Reading an antibody interface on folylpolyglutamate synthase

The starting design is an antibody Fv modelled against dihydrofolate synthase / folylpolyglutamate synthase from Bacilli, possibly a single domain of it. Its heavy chain lies across two target helices and an adjoining loop, with the light chain beside a pair of strands. Every structure here is computed, and every verdict on binding is a prediction drawn from the modelled interface, with nothing measured.

Target: MDGAHNPHAIKALLATLQERFADYRKEILFTCIKTKALEDMLDLLGAMPDTELTLTHFDDSRATDENVLEEAAKSRNLSYQGWQDFLEQKLTDKKEEKQTVRIVTGSLYFLSQVRAYLMERKNENGYTKD

Starting design: VH: DVKLVESGGGLVKLGGSLKLSCAASGFKFEYNALSWVRQTPEKRLELVATIYAVGDYIYHPDTMKGRFTISRDNAKNTLYLQMSSLKSEDTALYYCARIGLYNPPRIDYWGQGTTLTVSS VL: DVVMTQTPLSLPVSLGDPASISCRSSQSLLDSSGNNSLHWYLQKPGQSPKLLIYKASNRFSGVPDKFSGSGSGTDFTLKISRVEAEDQGVYFCSQGLGYTTTFGGGTKLEIK

Predicted structure:
Amino acid sequence: MDGAHNPHAIKALLATLQERFADYRKEILFTCIKTKALEDMLDLLGAMPDTELTLTHFDDSRATDENVLEEAAKSRNLSYQGWQDFLEQKLTDKKEEKQTVRIVTGSLYFLSQVRAYLMERKNENGYTKD
Amino acid sequence: DVKLVESGGGLVKLGGSLKLSCAASGFKFEYNALSWVRQTPEKRLELVATIYAVGDYIYHPDTMKGRFTISRDNAKNTLYLQMSSLKSEDTALYYCARIGLYNPPRIDYWGQGTTLTVSS
Amino acid sequence: DVVMTQTPLSLPVSLGDPASISCRSSQSLLDSSGNNSLHWYLQKPGQSPKLLIYKASNRFSGVPDKFSGSGSGTDFTLKISRVEAEDQGVYFCSQGLGYTTTFGGGTKLEIK
């Protein structure tokens, strides 16, 4: 998970992915807070080879409006999906042709919600098992 | 508004060298991968090389490795192809090409091309 | 290497008639996202190639709806509903799977 939230931070993330995970398929789940830099960040993410980009929204007063993100995805022929549904699908999907790295990025506030969700899911699984 | 203008073609002897340039405008050059594609006298299209925007990632087909070097100067919005050890089969029209954003890769804009002729 | 085979190599067509061009790949062009990495280009006489169809069936900006693409996996078709003089040229298919772009041999469409 990475909190890149402006074009400079996105460039740094992509350089790291290319240096350390060049041979991996990349799956990026992205959303951000309200910003004028949304299009620049999406264009940078779209330049990354062997990468599937999915846009989402999160429930926070600072978050970019859902309709803005959904339209951005539509106009770029990208997937748009709820982040919890995305994570549950990926956690249960075990078949991979190629080594894959998954990146959740775009906002520290979004990452906080994702981290809390994953910790709660881990605790629920632990408690339901004898 | 997207423009790609190739230059630097010409007549070169067998074994010689030549550097092609492509001046780009009308888009944020630094965000796109770019390719050189050549069209042979038989009108076949062949990828020569691709350079990606991120991390200086370069792809060459196996048949092109070792003789051609693709590079870019983002400050000048210019793509280059350095060619060496030229053979007669390298005679072709060389296109500068922009790779559209988001996978899968596809060429969405082509330049007009510049001609390389390799003489014996 | 992924080999792209186009048929026919030459396609004479009467003005106003439909046309169909086939492209076959030596291996499946479905990527891990379920998209077909198959694209179509038109090179009109004296011009550079221009993108027509990407991901098998999506028309590029400004491309008339008389052009349609179909197919999946290894077999793909480009259709032109009514051929006009400005549709003459060489049509190429290409693949981008695994970043090893290769092109078909081309189909020359001419008004007979």
């Amino acid at each position: 998970m990475d909190g890149a939230h402006n074009p400079h931070a996105i460039k740094a993330l992509l350089a790291t992915l290319q240096e350390r995970f060049a041979d991996y398929r990349k799956e990026i789940l992205f959303t951000c807070i309200k910003t004028k830099a949304l299009e620049d960040m999406l264009d940078l993410l779209g330049a990354m080879p062997d990468t599937e980009l999915t846009l989402t929204h999160f429930d926070d007063s600072r978050a970019t409006d859902e309709n803005v993100l959904e339209e951005a995805a539509k106009s770029r022929n990208l997937s748009y999906q709820g982040w919890q549904d995305f994570l549950e699908q990926k956690l249960t999907d075990k078949k991979e042709e190629k080594q894959t790295v998954r990146i959740v990025t775009g906002s520290l506030y979004f990452l906080s919600q994702v981290r809390a969700y994953l910790m709660e899911r881990k605790n629920e699984n632990g408690y339901t098992k004898d | 508004d997207v423009k790609l203008v190739e230059s630097g073609g010409g007549l070169v002897k067998l074994g010689g060298s030549l550097k092609l340039s492509c001046a780009a405008s009308g888009f944020k050059f630094e965000y796109n991968a770019l390719s050189w594609v050549r069209q042979t006298p038989e009108k076949r299209l062949e990828l020569v090389a691709t350079i990606y925007a991120v991390g200086d990632y370069i792809y060459h087909p196996d048949t092109m490795k070792g003789r051609f070097t693709i590079s870019r100067d983002n400050a000048k919005n210019t793509l280059y192809l350095q060619m060496s050890s030229l053979k007669s089969e390298d005679t072709a029209l060389y296109y500068c090409a922009r790779i559209g954003l988001y996978n899968p890769p596809r060429i969405d804009y082509w330049g007009q091309g510049t001609t390389l002729t390799v003489s014996s | 290497d992924v080999v792209m085979t186009q048929t026919p190599l030459s396609l004479p067509v009467s003005l106003g008639d439909p046309a169909s061009i086939s492209c076959r790949s030596s291996q499946s062009l479905l990527d891990s996202s379920g998209n077909n990495s198959l694209h179509w280009y038109l090179q009109k006489p004296g011009q550079s190639p221009k993108l027509l169809i990407y991901k098998a069936s999506n028309r590029f900006s400004g491309v008339p709806d008389k052009f349609s693409g179909s197919g999946s996996g290894t077999d793909f078709t480009l259709k032109i509903s009514r051929v006009e003089a400005e549709d003459q040229g060489v049509y190429f298919c290409s693949q981008g799977l695994g970043y090893t772009t290769t092109f078909g041999g081309g189909t020359k469409l001419e008004i007979k």

H: and L: mark the binder's heavy and light chains, each numbered sequentially, and unprefixed residues belong to the target. At the outset, H:Tyr31 rests on Asp43 and Leu44, H:Tyr52 and L:Tyr99 flank Pro49, and CDR-H3 reaches over Gly46. Each design is compared with the parent, the best design so far.

1. Q: Would tryptophan in place of H:Val54, glutamine in place of H:Tyr102 and valine in place of H:Asn103 be a step backward? A: Yes, predicted binding worsens sharply. In the parent, H:Val54 touches Leu14 and Met48, and H:Asn103 hydrogen-bonds to the Thr51 backbone. H:Tyr102 lies against Leu42, Gly46, Leu53, Arg76 and Leu78, hydrogen-bonding to the first two and Arg76. The variant has no reliable pose, and the blame cannot be divided.

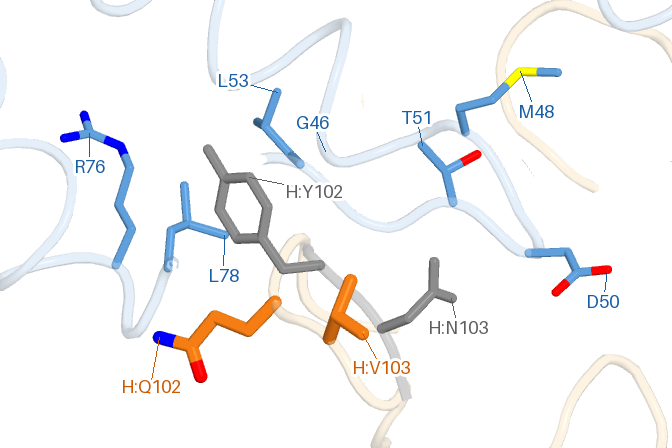
Glutamine at H:102 and valine at H:103 overlaid on the parent's pose near Gly46, Thr51 and Arg76, with old side chains gray, new ones orange and target residues blue. Only one of the repeated predictions is pictured each time, with dashes for its possible hydrogen bonds; a bond that most other predictions lack is treated as absent in the text.

2. Q: Is a design with asparagine in place of H:Leu101, isoleucine in place of H:Tyr102 and leucine in place of H:Arg106 worth pursuing? A: No, it is predicted to bind worse. H:Leu101 normally covers Asp43, Gly46 and Ala47, while H:Arg106 has no steady contact. Losing both the leucine and the tyrosine ring plausibly weakens the grip on this helix, though the pose is too uncertain to tell.

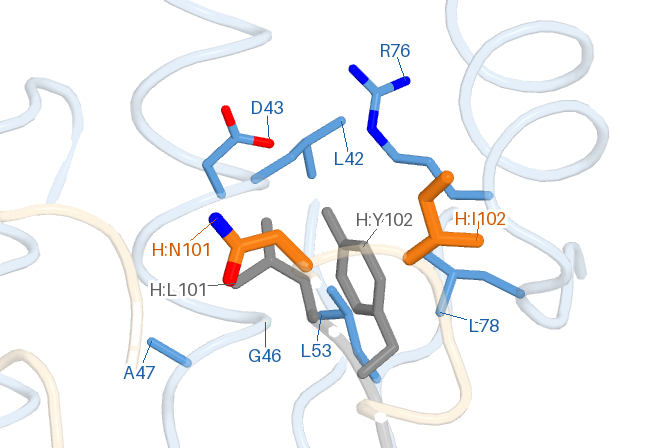
Asparagine at H:101 and isoleucine at H:102 overlaid on the parent's pose near Leu42, Asp43 and Gly46.

3. Q: Do phenylalanine in place of H:Pro105, arginine in place of L:Asp31 and threonine in place of L:Ser32 improve, impair or maintain binding? A: They likely improve it, and this becomes the parent. The substituted side chains hardly explain why. H:Phe105 makes no steady contact, L:Arg31 sits near the like-charged Arg25, and L:Thr32 loses serine's hydrogen bond to Arg25, as does neighbouring L:Ser33. The gain may lie elsewhere, as H:Lys28 adds a salt bridge to Asp43 and L:Tyr99 a hydrogen bond to Gln18.

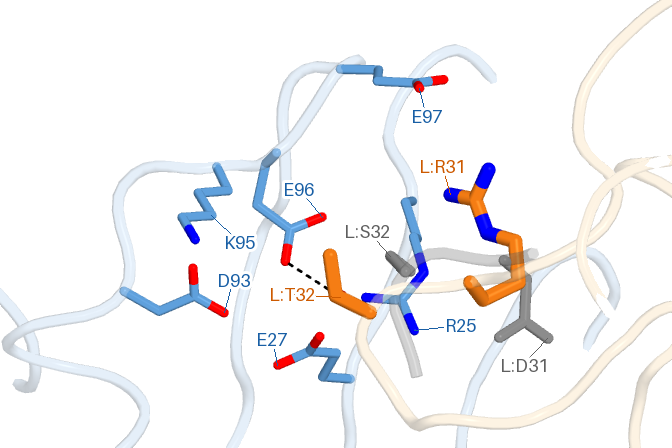
Arginine at L:31 and threonine at L:32 near Arg25, Glu27 and Glu96, with the old binder overlaid on the new pose.

4. Q: How about valine in place of H:Phe29, isoleucine in place of H:Tyr102 and aspartate in place of L:Arg31? A: Probably not worth it, as predicted binding falls steeply. Neither H:Val29 nor L:Asp31 holds a steady contact. The pose shifts, and H:Ile102 lands on Ala47, Met48 and Pro49 without the tyrosine's hydrogen bonds. That suggests the tyrosine helps set the binder's position.

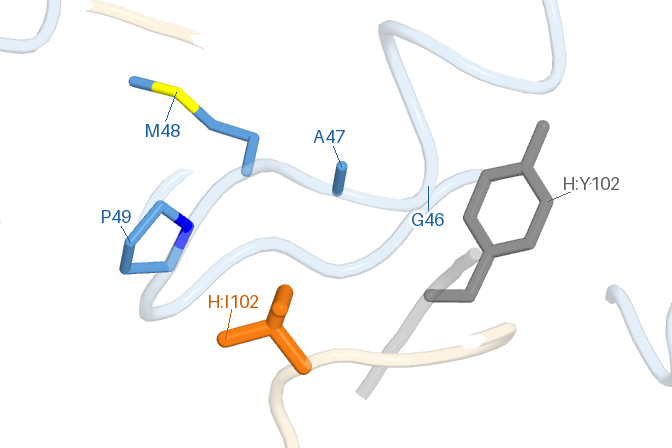
Isoleucine at H:102 near Ala47, Met48 and Pro49, with the old binder overlaid on the new pose.

5. Q: Would isoleucine in place of H:Gly55 set the binder back? A: No, it is a predicted step forward and is carried on. Glycine makes no steady contact from this CDR-H2 position, whereas isoleucine reaches Leu14, Gln18, Met48 and Pro49. Although H:Val54 lets go of Met48, covering this largely nonpolar patch between helix and loop probably explains the gain.

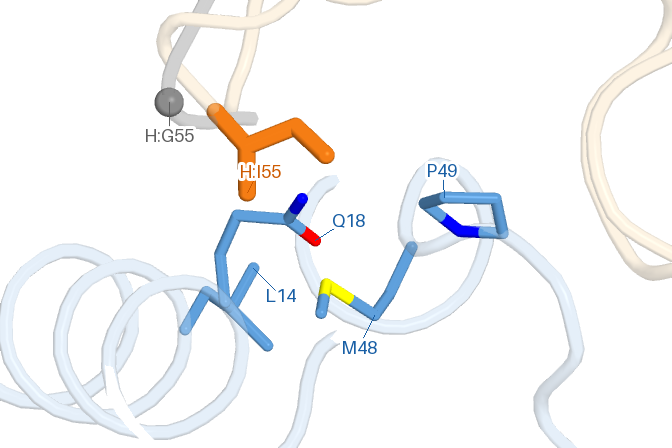
Isoleucine at H:55 with Leu14, Gln18, Met48 and Pro49.

6. Q: Is threonine in place of L:Tyr99 worth pursuing? A: Not for binding, which is predicted to stay about level, so the parent stands. Threonine keeps the Pro49 contact but drops the hydrogen bonds to Gln18 and the Ala22 backbone. H:Phe105 now settles against Ala47, Met48 and Pro49, perhaps compensating.

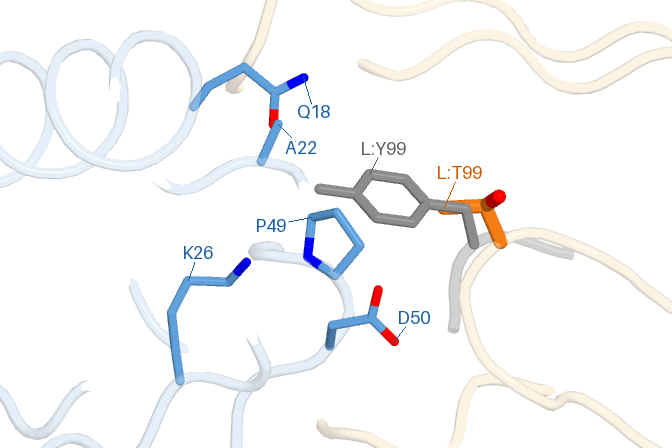
Threonine at L:99 near Gln18, Ala22 and Pro49.

7. Q: Do aspartates in place of H:Tyr31 and H:Asn103, with alanine in place of L:Ser33, improve, impair or maintain binding? A: They likely impair it badly, and no dependable pose emerges. In the parent, H:Tyr31 hydrogen-bonds to Asp40, H:Asn103 to the backbone from Met48 through Thr51, and L:Ser33 to Glu52. Two new negative charges may be unwelcome on a surface bearing Asp40, Asp43 and Asp50.

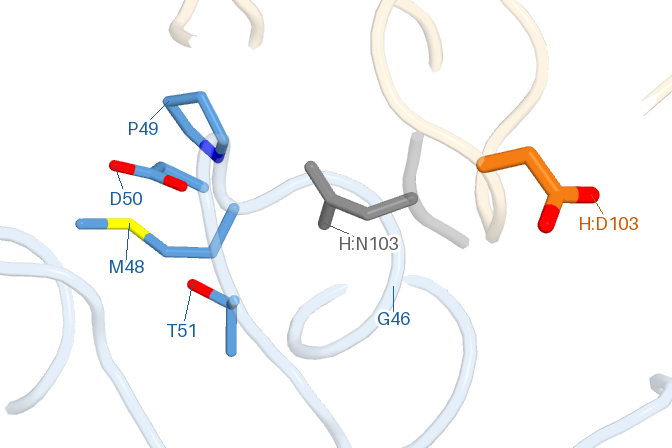
Aspartate at H:103 overlaid on the parent's pose near Met48, Asp50 and Thr51.

8. Q: Are leucines in place of H:Val54 and H:Tyr102, with isoleucine in place of L:Arg31, worth a try? A: Probably not, since a large loss of binding is predicted and the pose is unresolved. Nonpolar side chains cannot reproduce the tyrosine's hydroxyl or the salt bridge that L:Arg31 now makes with Asp50. The parent's H:Val54 contacts with Leu14, Leu44 and Ala47 may also be disturbed.

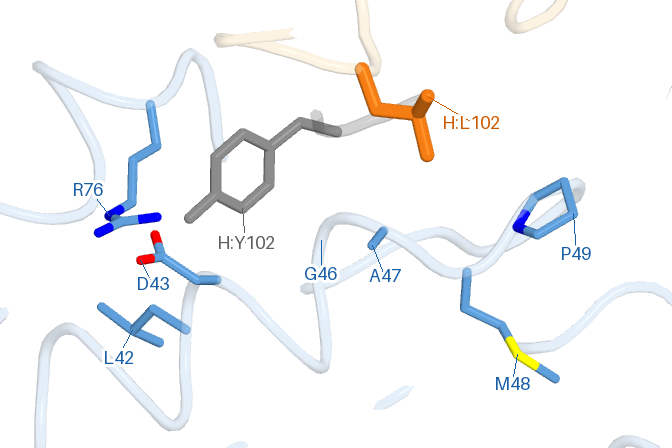
Leucine at H:102 near Leu42, Gly46 and Arg76.

9. Q: Would tryptophan in place of L:Asn58 be a step backward? A: No, the prediction is more like standing still, and it is not kept. This CDR-L2 asparagine only grazes Asn77, and tryptophan lies against it. One polar loop residue probably offers a large ring little to bury.

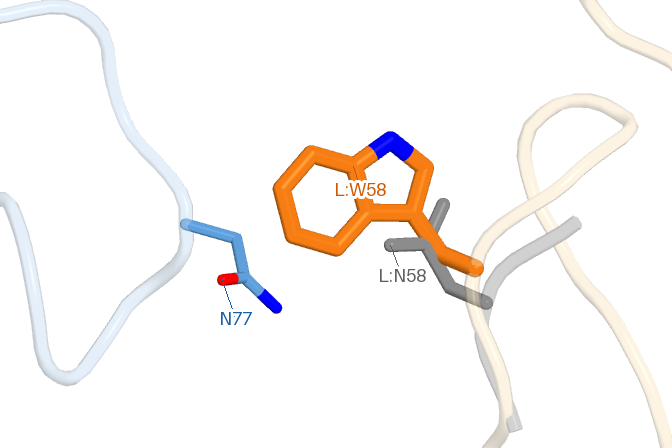
Tryptophan at L:58 beside Asn77.

10. Q: Is the design with isoleucine in place of H:Val54 worth pursuing? A: Not for binding, which is essentially unchanged in the model, so valine stays. Isoleucine keeps Leu44 and Ala47 but loses Leu14. The extra carbon seems tolerated without finding anything new to cover.

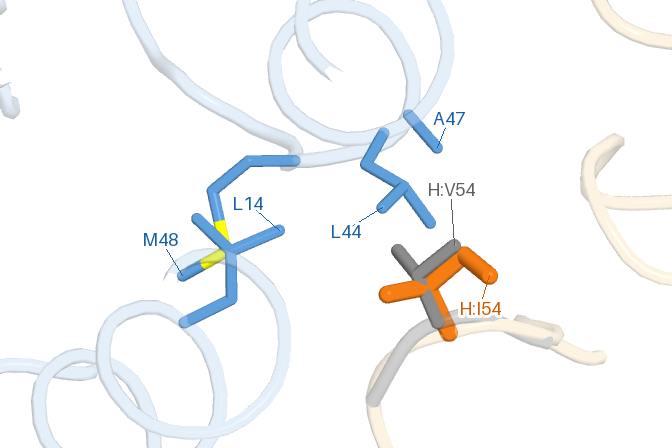
Isoleucine at H:54 near Leu14, Leu44 and Ala47.

11. Q: Do tryptophan in place of H:Tyr52, methionine in place of L:Thr32 and leucine in place of L:Gly98 improve, impair or maintain binding? A: They likely impair it. Tryptophan meets Pro49 as tyrosine does, and leucine merely brushes Asp50 and Lys98. Methionine leans on Arg25, while L:Arg31 loses that contact. Added bulk may crowd the light-chain loops, but the contacts show no clear cause.

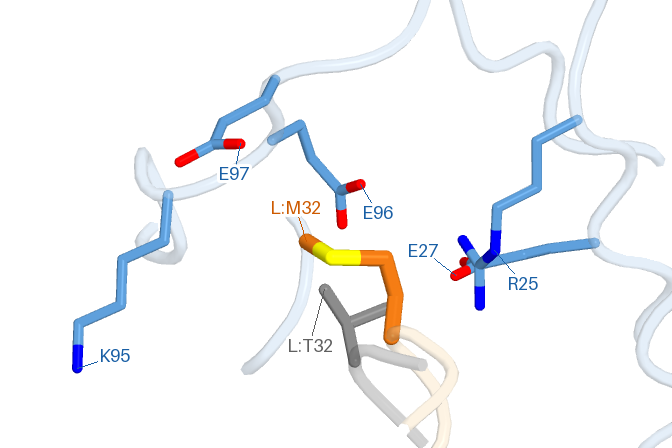
Methionine at L:32 near Arg25, Glu27 and Glu96.

12. Q: What about histidine in place of H:Asn103, tyrosine in place of L:Phe60 and arginine in place of L:Leu97? A: Probably worth it, as a gain in binding is predicted, and all three pass into the parent. Histidine gives up asparagine's backbone hydrogen bonds to lie on Thr51 and Glu52. L:Arg97 just reaches Asp50, and L:Tyr60 has no steady contact. L:Arg31 and L:Asn35 also engage Glu52, so a better match to this acidic edge may be responsible, though no substitution can be credited alone.

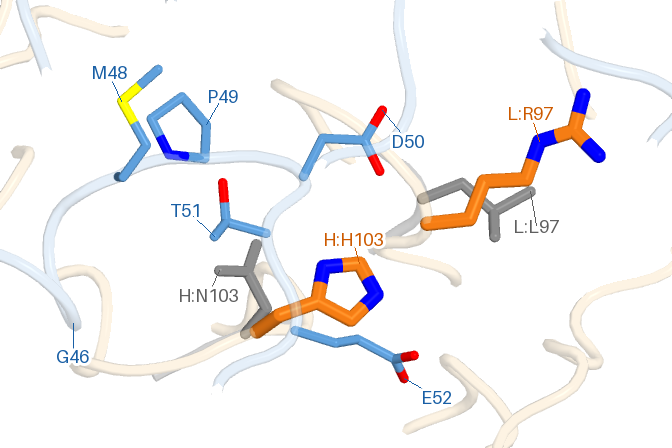
Histidine at H:103 and arginine at L:97 near Asp50, Thr51 and Glu52.

13. Q: Would lysine in place of H:Ile55 be a step backward? A: Yes, modelled binding worsens. Lysine leaves Leu14, Gln18, Met48 and Pro49 to touch Ala15 and form a salt bridge with Glu19. That charge pair apparently cannot repay the lost nonpolar packing, even with H:Val54 picking up Leu14 and Met48.

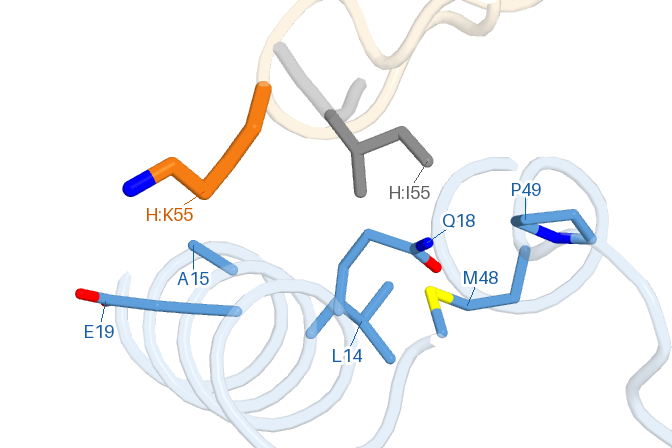
Lysine at H:55 near Leu14, Ala15, Glu19 and Met48.

14. Q: Is aspartate in place of H:Tyr31 worth pursuing by itself? A: No, it is predicted to bind far worse, with no trustworthy pose. The substitution removes a CDR-H1 ring from Asp43 and Leu44 and probably puts negative charge beside Asp40 and Asp43. It could be enough to account for the result of design 7.

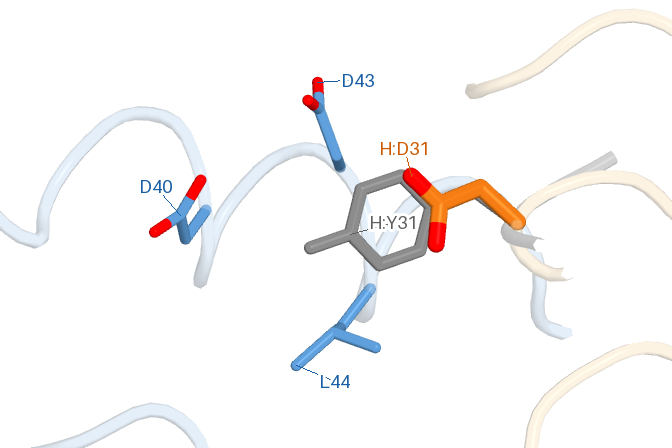
Aspartate at H:31 near Asp40, Asp43 and Leu44.

15. Q: Does tryptophan in place of H:Tyr52, alone, improve, impair or maintain binding? A: It likely maintains it, and tyrosine is retained. Either ring rests on Pro49, as aromatics often do on proline. This points to the light-chain substitutions in design 11, although the parent has since changed.

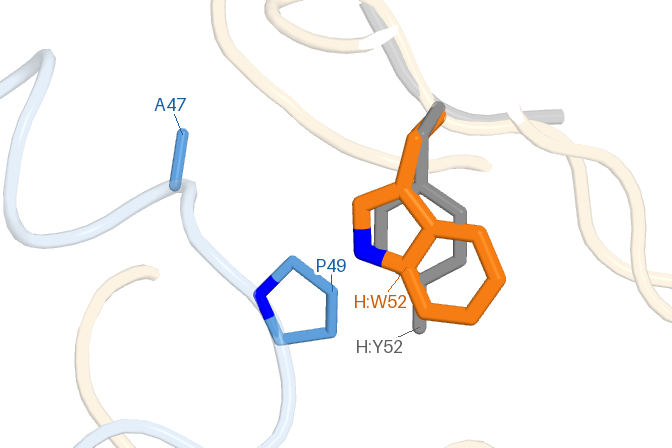
Tryptophan at H:52 near Ala47 and Pro49.

16. Q: Are isoleucine in place of H:Tyr102, asparagine in place of H:His103 and aspartate in place of L:Arg31 worth making? A: Probably not, for predicted binding drops heavily and the model finds no convincing pose. The design gives up the tyrosine's network, the histidine on Thr51 and Glu52, and the arginine that pairs with Asp50. The latter two substitutions restore starting residues, which makes isoleucine the leading suspect.

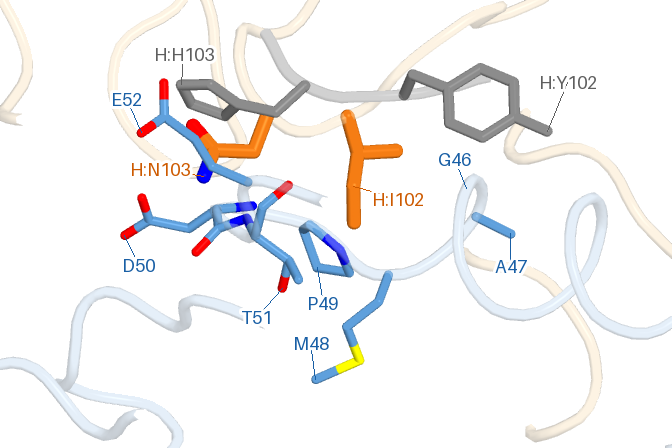
Isoleucine at H:102 and asparagine at H:103 overlaid on the parent's pose near Gly46, Thr51 and Glu52.

17. Q: Would asparagine in place of H:Leu101, aspartate in place of L:Arg31 and leucine in place of L:Arg97 be a step backward? A: Yes, binding is expected to worsen. Asparagine keeps Gly46 but loses Asp43 and Ala47, and L:Leu97 makes no steady contact. L:Asp31 trades the Asp50 salt bridge for one with Arg25 and sits near the like-charged Glu52. Thinner packing and poorer charge matching may both contribute.

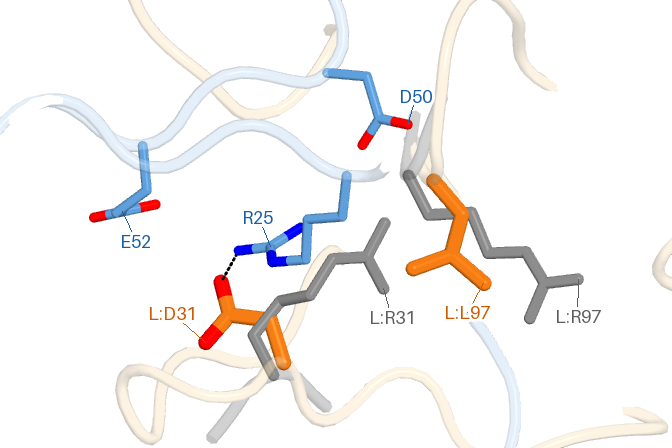
Aspartate at L:31 and leucine at L:97 near Arg25, Asp50 and Glu52.

The best design overall is design 12, which also carries the substitutions from designs 3 and 5. It has a confidently modelled interface and is predicted to bind far better than the start.

Final design: VH: DVKLVESGGGLVKLGGSLKLSCAASGFKFEYNALSWVRQTPEKRLELVATIYAVIDYIYHPDTMKGRFTISRDNAKNTLYLQMSSLKSEDTALYYCARIGLYHPFRIDYWGQGTTLTVSS VL: DVVMTQTPLSLPVSLGDPASISCRSSQSLLRTSGNNSLHWYLQKPGQSPKLLIYKASNRYSGVPDKFSGSGSGTDFTLKISRVEAEDQGVYFCSQGRGYTTTFGGGTKLEIK

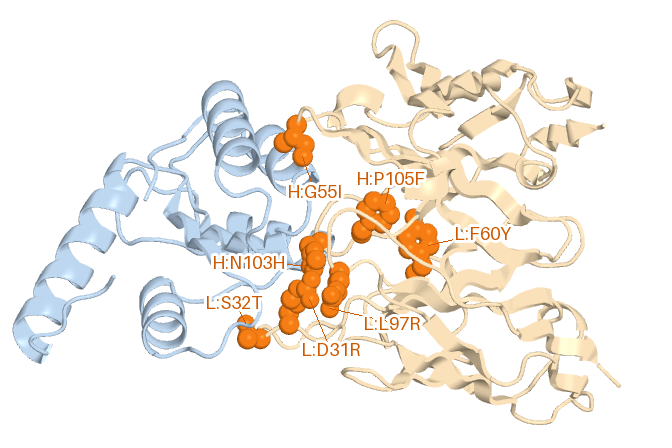
The final complex, with the target pale blue, the binder pale orange and side chains that differ from the start as orange spheres.

So what does this target want? The predictions favor aromatic and nonpolar cover along the helix from Leu42 to Ala47, supplied by H:Tyr31, H:Leu101 and H:Tyr102. Every design replacing H:Tyr102 fares worse, though it is never changed alone. The clearest single gain comes from isoleucine at H:55, over Leu14 and Met48. Beside it, H:54 accepts valine or isoleucine, and H:52 accepts tyrosine or tryptophan against Pro49.

Around the acidic residues, the predictions lean toward positive or polar partners: H:Lys28 for Asp40 and Asp43, and L:Arg31, L:Arg97 and H:His103 near Asp50 and Glu52. Those last three arrive with other substitutions, so their individual value is uncertain. Extra bulk at L:58 brings no predicted benefit. The changes to avoid, by these predictions, are aspartate at H:31, lysine at H:55 and giving up the tyrosine at H:102.